The surface this binder covers is a stretch of beta sheet, largely hydrophobic and bordered by a loop and several basic side chains. It belongs to small ribosomal subunit protein bS6 from Buchnera aphidicola subsp. Baizongia pistaciae.

The target sequence: MRHYEIILLIHPDCSEKLPIMIEKFKKLVIGYKGRIHRLEDWGRRQLAYSINKLHKAHYFLMNIEVPSNCIQDLSNTFRYDDLVIRNIIMHVKKSVTEISPMLKSKEDKLDKKDRVVVS

The starting minibinder, of 79 residues: SELREKFIEELKKRGYKIKLIGDEFEVDNVHVVIAVYEKDGMLTATLTRKDVEAFIPGDSIEDLVGMTVWVIEEILPAN

The two are predicted to dock like this:
Amino acid sequence: MRHYEIILLIHPDCSEKLPIMIEKFKKLVIGYKGRIHRLEDWGRRQLAYSINKLHKAHYFLMNIEVPSNCIQDLSNTFRYDDLVIRNIIMHVKKSVTEISPMLKSKEDKLDKKDRVVVS
Amino acid sequence: SELREKFIEELKKRGYKIKLIGDEFEVDNVHVVIAVYEKDGMLTATLTRKDVEAFIPGDSIEDLVGMTVWVIEEILPAN
């Protein structure tokens, strides 16, 4: 069992299908005897960079604890779901259960740029 | 490789300092080591920082760079 944080970018016009999509992903996790530690709906947000000429996406966060073969199955499921524009799978030391920084404020992350040397 | 060179060029345009490490490279100010590769027509960037390993697929170098910058700036903890 390993901890993963997954970020899904979902087509912005398909919000009515989101509950069905998320239940599909949850059932896959449960089928591997995995655990779901956090689910966060970040809503529609502007993309920092255009993807397939889209400028917005519906962002969704999952923190899960699953075996590595579950992650392979999830990755395939995301790849072949037409409504999942992008996915990011992070192997992390421990699943976070606290509210994410993205729900707090985007400006707080930008304020930390003072440490980065700009060329 | 051509993929790596294009990726590095785009990151430099955005103000990141790059250090080469064999076939990988490090974004120096954020301590992220990046590998870029292609398999079965899918481009992937892997980002490694201490105890975190992120996998970012994309359709093009532009997609990978955009998603990578977003992960570095918005998702990974600040150093």

Every structure and binding effect described here is computed, not measured.

The binder's strand 5 pairs with the target's sheet, with Glu53 and Phe55 making backbone hydrogen bonds to target His91 and Ile89. Its helix 2 lays Met67, Trp70, Val71 and Ile75 over the patch around target Ile88 and Met90, while its Asp59 and Asp63 form salt bridges with target Arg86. Each design makes replacements in the best binder so far, called the reference.

Is N29Y+V52T+F55I an upgrade over the starting reference? No, it is a predicted downgrade. Binder Thr52, more polar than valine, keeps target Met90 but loses Val92. Ile55 preserves the backbone pairing, and binder position 29 has no lasting contact either way. The lost packing may matter, but no replacement is isolated.

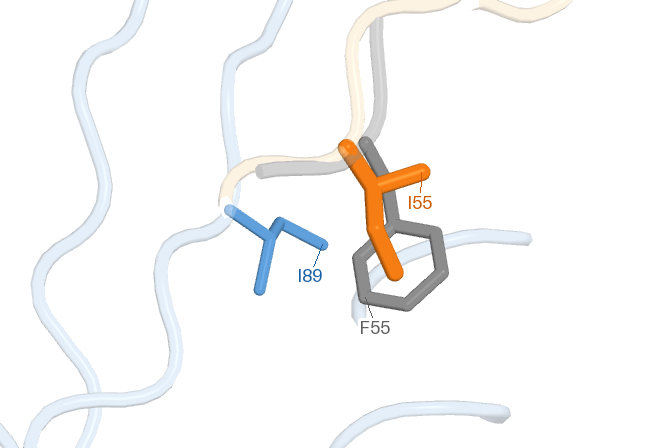
F55I beside target Ile89, with the old side chain gray, the new one orange and the target blue. Dashes in these pictures mark polar contacts in a single prediction; the description keeps to bonds found in a majority of the models.

Does N29F improve recognition of the target? No; predicted recognition is about the same. The new ring reaches from a binder loop to target Val118, but binder Val71 loses its contact with target Ile88. The reference stays.

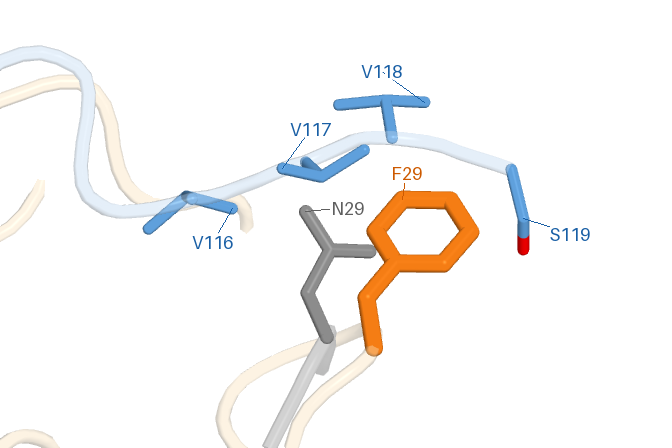
N29F with target Val116, Val117, Val118 and Ser119.

Could G66N weaken the interaction? Unlikely; it is predicted to strengthen it. Glycine in helix 2 only grazes target Tyr49, whereas asparagine rests against it. Binder Asp63 also gains a hydrogen bond to that tyrosine, and Met67 packs against it. The added side chain plausibly fills a gap, and this design becomes the reference.

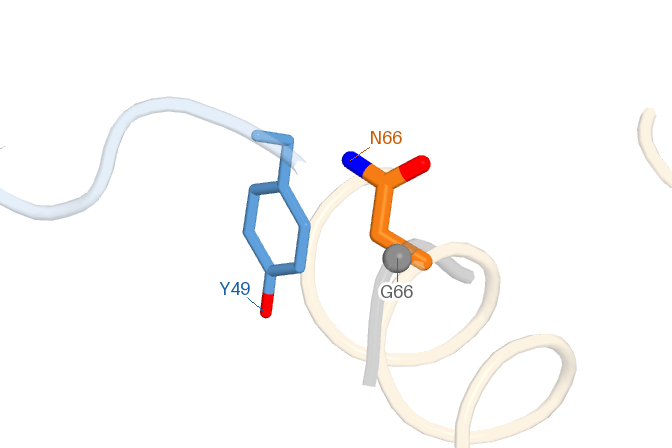
G66N beside target Tyr49.

What is the net effect of N66D? A net loss in predicted binding. Aspartate still lies against target Tyr49, and contacts even appear elsewhere. Since the two side chains are nearly the same shape, the likely cost is partly burying a negative charge beside the ring. Asn66 stays.

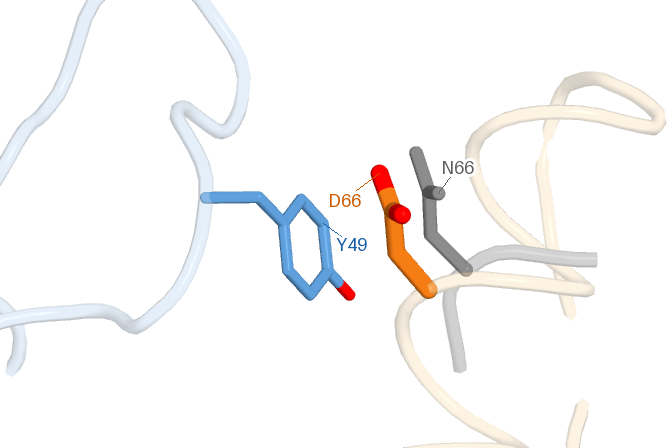
N66D beside target Tyr49.

Is binding up, down or flat after F55Y? Flat, by prediction. Binder position 55 holds target Ile89 through its backbone, a bond that an added hydroxyl leaves intact. The reference is unchanged.

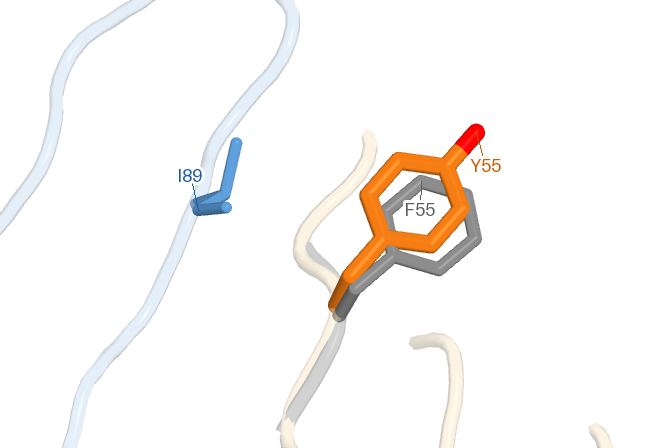
F55Y beside target Ile89.

Which way does T44Y shift affinity? Neither way; predicted affinity holds steady. Threonine in strand 4 has no stable partner, and the longer tyrosine only brushes target Arg79, while binder Trp70 loses target Ile88. The replacement is not kept.

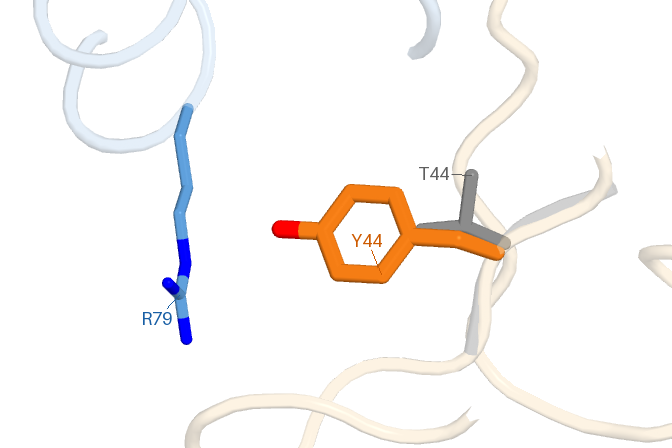
T44Y near target Arg79.

Is D28E+F55Y+E74D an upgrade? Yes, a slight predicted one, and all three carry forward. Binder Glu28 stays off the target, Tyr55 keeps the backbone bond, and the shorter Asp74 gives up a faint touch on target Met102. These contacts do not explain the gain.

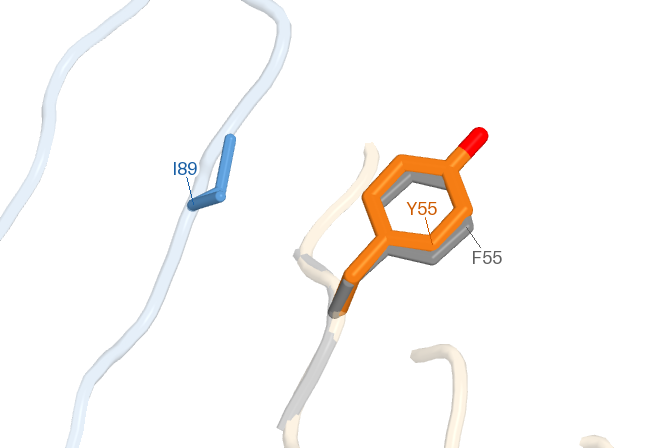
The F55Y replacement with target Ile89.

Does E24K+N29G+I34T improve recognition? Yes, predicted recognition improves slightly, making this the reference. None of these binder positions, in strand 2, a loop and strand 3, steadily contacts the target before or after. Binder Leu76 newly meets target Met90, so the effect may be indirect.

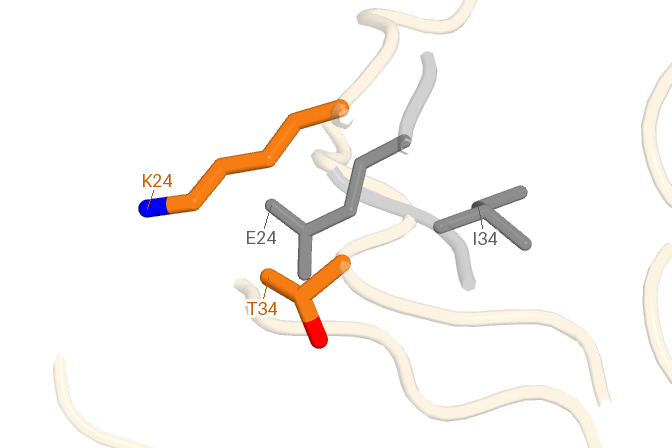
E24K and I34T, with no target residue near enough to draw.

Could Y55F weaken the interaction? Unlikely; it is expected to stay similar. Removing the hydroxyl leaves the backbone bond to target Ile89 in place, again suggesting that either ring serves. The reference keeps Tyr55.

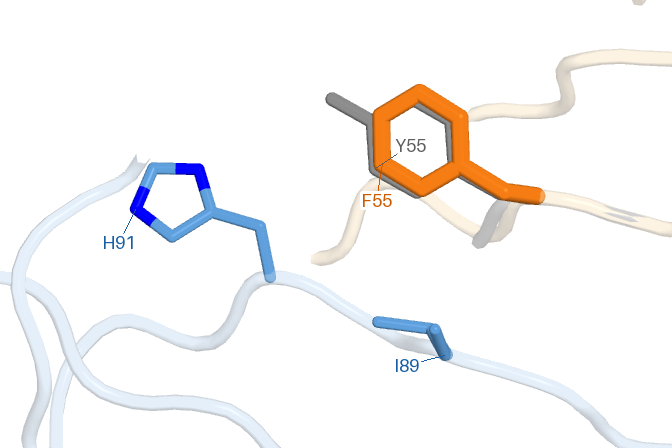
Y55F with target Ile89 and His91.

What is the net effect of E5D+T44Y+I72M? No net effect is predicted, and none is kept. All three binder positions start without a steady partner. Asp5 remains so, while Tyr44 and Met72 merely skim target Arg79 and Val116, probably burying too little surface to matter.

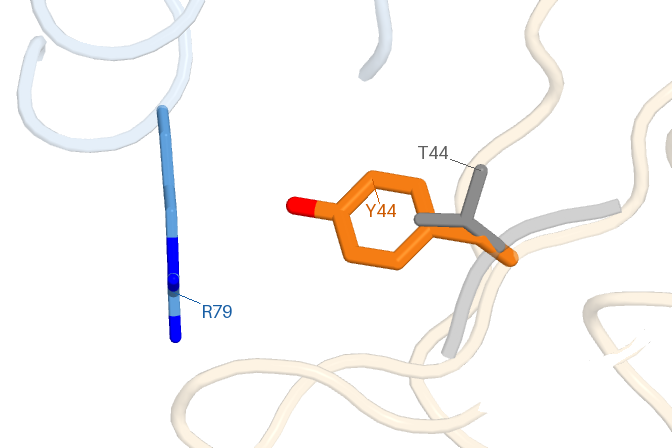
The T44Y replacement with target Arg79.

Up, down or flat: where does binding go after Y55W+I56F+P57S? It is computed to be flat. Along strand 5, Trp55 adds packing against target Tyr4 and Ile89, and Phe56 keeps target Ile88. Ser57 trades proline's hold on target Asn87 for glancing contacts with Arg79 and Arg86. Gains and losses may cancel, and the reference stands.

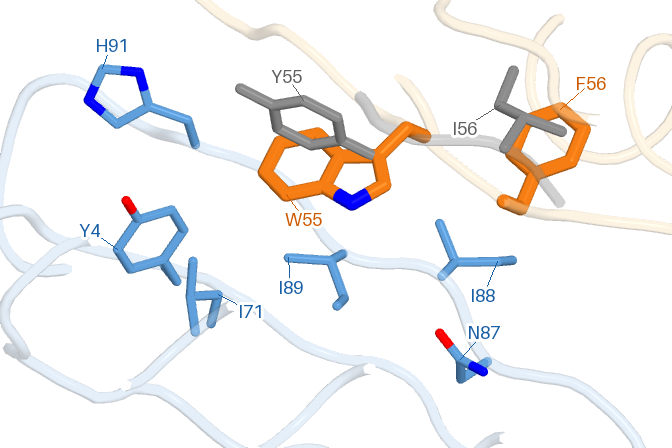
Y55W and I56F with target Tyr4, Asn87, Ile88 and Ile89 among their neighbors.

In which direction does G29D+Y55F+P57G move affinity? Sharply downward, by prediction. Binder Gly57 scarcely reaches target Asn87, where proline sat, and binder Ile56 loses target Ile88. Y55F alone is neutral and Asp29 has no lasting contact, so suspicion falls on glycine, whose flexibility could loosen the strand more than serine does.

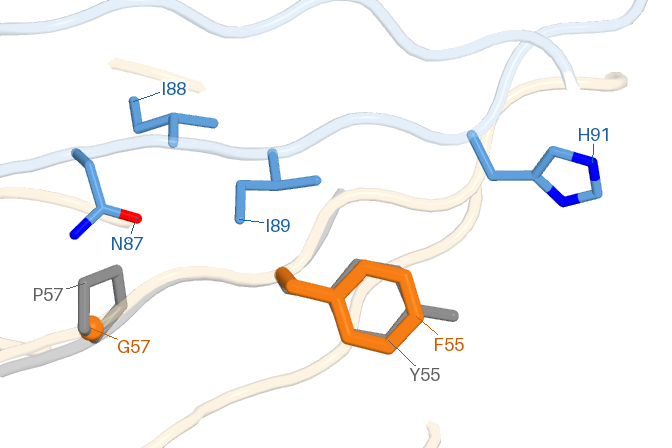
Y55F and P57G with target Asn87, Ile88, Ile89 and His91.

Is H31Y+T48S+Y55F an upgrade? No, it is a slight predicted downgrade. Binder positions 31 and 48 stay clear of the target, and Phe55 retains the backbone bond. Binder Asp59 loses its salt bridge to target Arg86, but Asp74 gains one to target Lys106, so the cause is unclear.

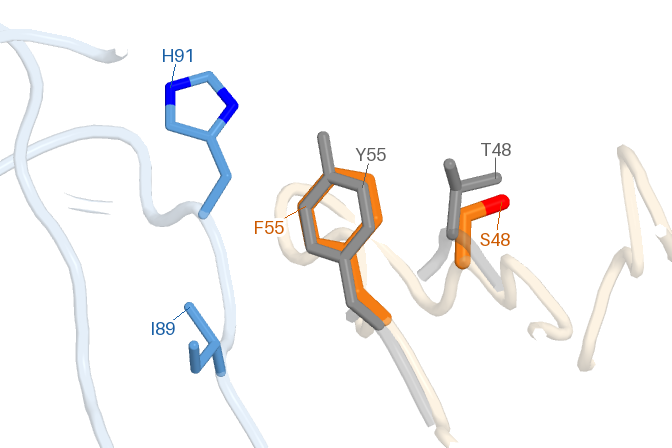
Y55F and T48S with target Ile89 and His91.

Does D40W+N66D+M67W improve recognition? No, predicted recognition worsens greatly. Binder Met67 lies against target Tyr49, Arg86 and Ile88; the rigid, bulky tryptophan keeps only Arg86 of these and meets Leu9 and Ile51 instead. Binder Asp66, already unfavorable alone, now hardly reaches Tyr49, while Trp40 preserves a backbone bond to target Arg79. Disturbed packing around Tyr49 is a plausible cause, though the blame cannot be divided.

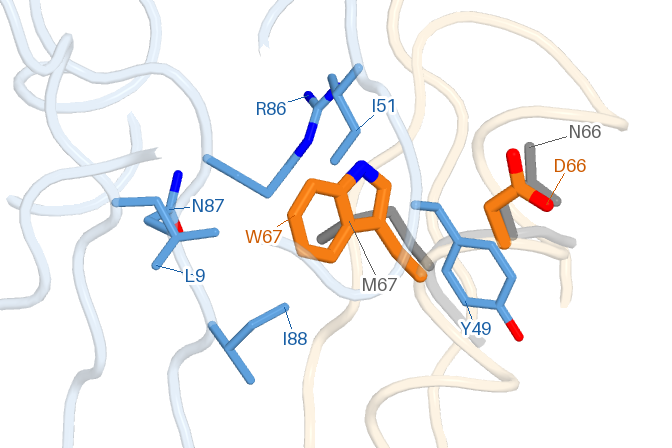
M67W and N66D with target Leu9, Tyr49, Ile51, Arg86, Asn87 and Ile88.

Could K39E+T46I+E62D weaken the interaction? Unlikely; modelled binding stays similar. Binder position 39 only grazes target Arg79 whichever charge it carries, and positions 46 and 62 have no steady partner before or after. The reference holds.

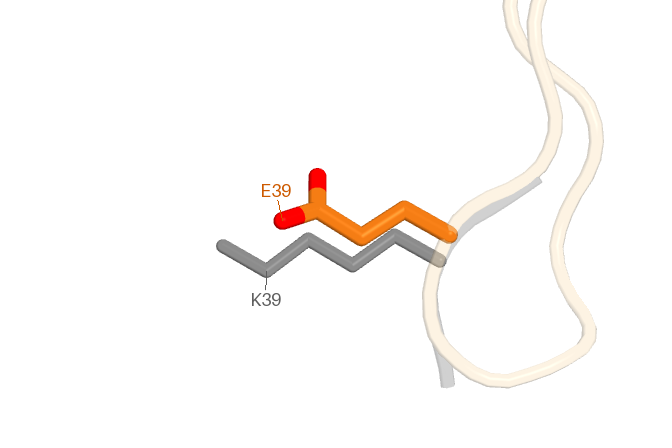
K39E, with no target residue near enough to draw.

What is the net effect of V71Y? A large loss in predicted binding. Valine in helix 2 sits on target Ile88, and tyrosine reaches Met90 as well. Yet binder Ile75 loses Met90, Asn66 loses target Tyr49, and Asp59 loses its bridge to target Arg86. The larger ring probably wedges the helix out of position.

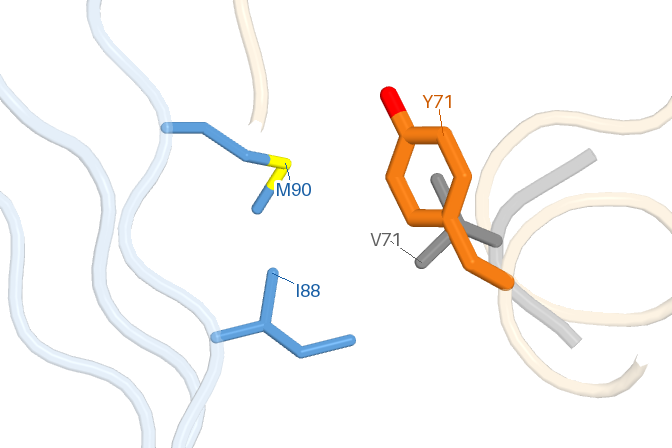
V71Y with target Ile88 and Met90.

Is binding up, down or flat after A45V+P57G+W70F? Down, by prediction. Binder Phe70 keeps target Tyr59 and Ile88 but lacks tryptophan's reach to Leu9. Binder Gly57 loses target Asn87, and Ile56 again slips off Ile88, while position 45 stays out of contact. Either the smaller ring or a looser strand could be responsible.

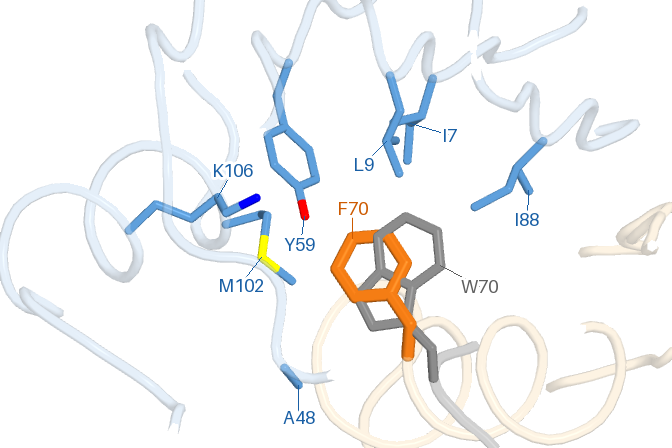
W70F amid target residues including Ile7, Leu9, Tyr59 and Ile88.

Which way does D51W+A54L+V71W shift affinity? Steeply downward, by prediction. In the reference, Asp51 rests on target Lys93, Ala54 skims target Ile89 and Met90, and Val71 sits on target Ile88. With all three enlarged, the binder cannot be placed reliably, so its new contacts are unknown. Crowding at position 71 would fit the V71Y result.

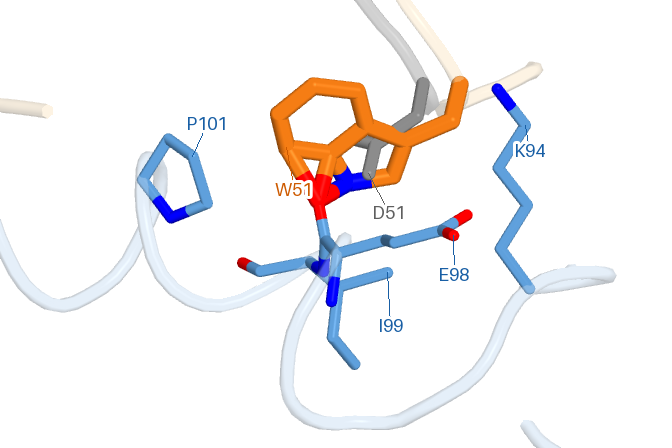
D51W, with the old binder overlaid on the new pose, near target Lys94, Glu98, Ile99 and Pro101.

The best design overall carries E24K+D28E+N29G+I34T+F55Y+G66N+E74D. It is predicted to bind far better than the start, and its interface is modelled with confidence.

Its sequence: SELREKFIEELKKRGYKIKLIGDKFEVEGVHVVTAVYEKDGMLTATLTRKDVEAYIPGDSIEDLVNMTVWVIEDILPAN

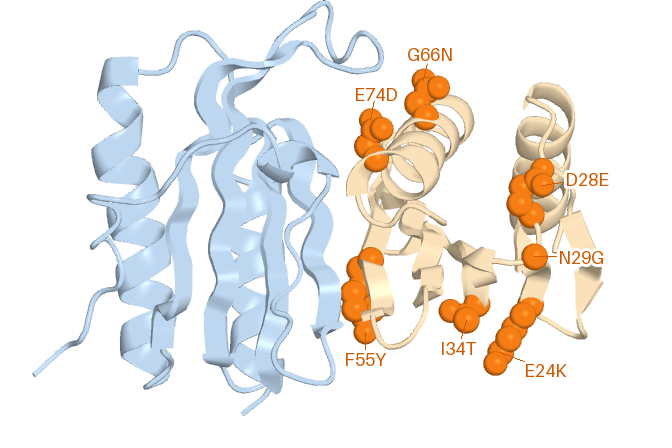
The final complex, with the target pale blue, the binder pale orange and side chains that differ from the start as orange spheres.

The predictions favor a binder that pairs a strand with target Ile89 and His91 and covers the neighboring hydrophobic patch with a helix. Binder positions 53 and 55 pair through the backbone, with phenylalanine and tyrosine serving equally at 55. Val52, Ile56 and Pro57 add nonpolar packing along that strand. On the helix, the favored set is a neutral Asn66 against target Tyr49, a flexible Met67, a broad Trp70 and a small Val71 around target Ile88, and Ile75 on target Met90. Binder Asp59 and Asp63 supply negative charge for target Arg86.

The clearest things to avoid are aspartate at binder position 66 and a bulky ring at 71. Gly57, Thr52, Trp67 and Phe70 are also suspect, though each appears only alongside other replacements. Extra contacts at the rim bring little predicted benefit, and preserving the fit over target Tyr49, Ile88 and Met90 appears to matter more.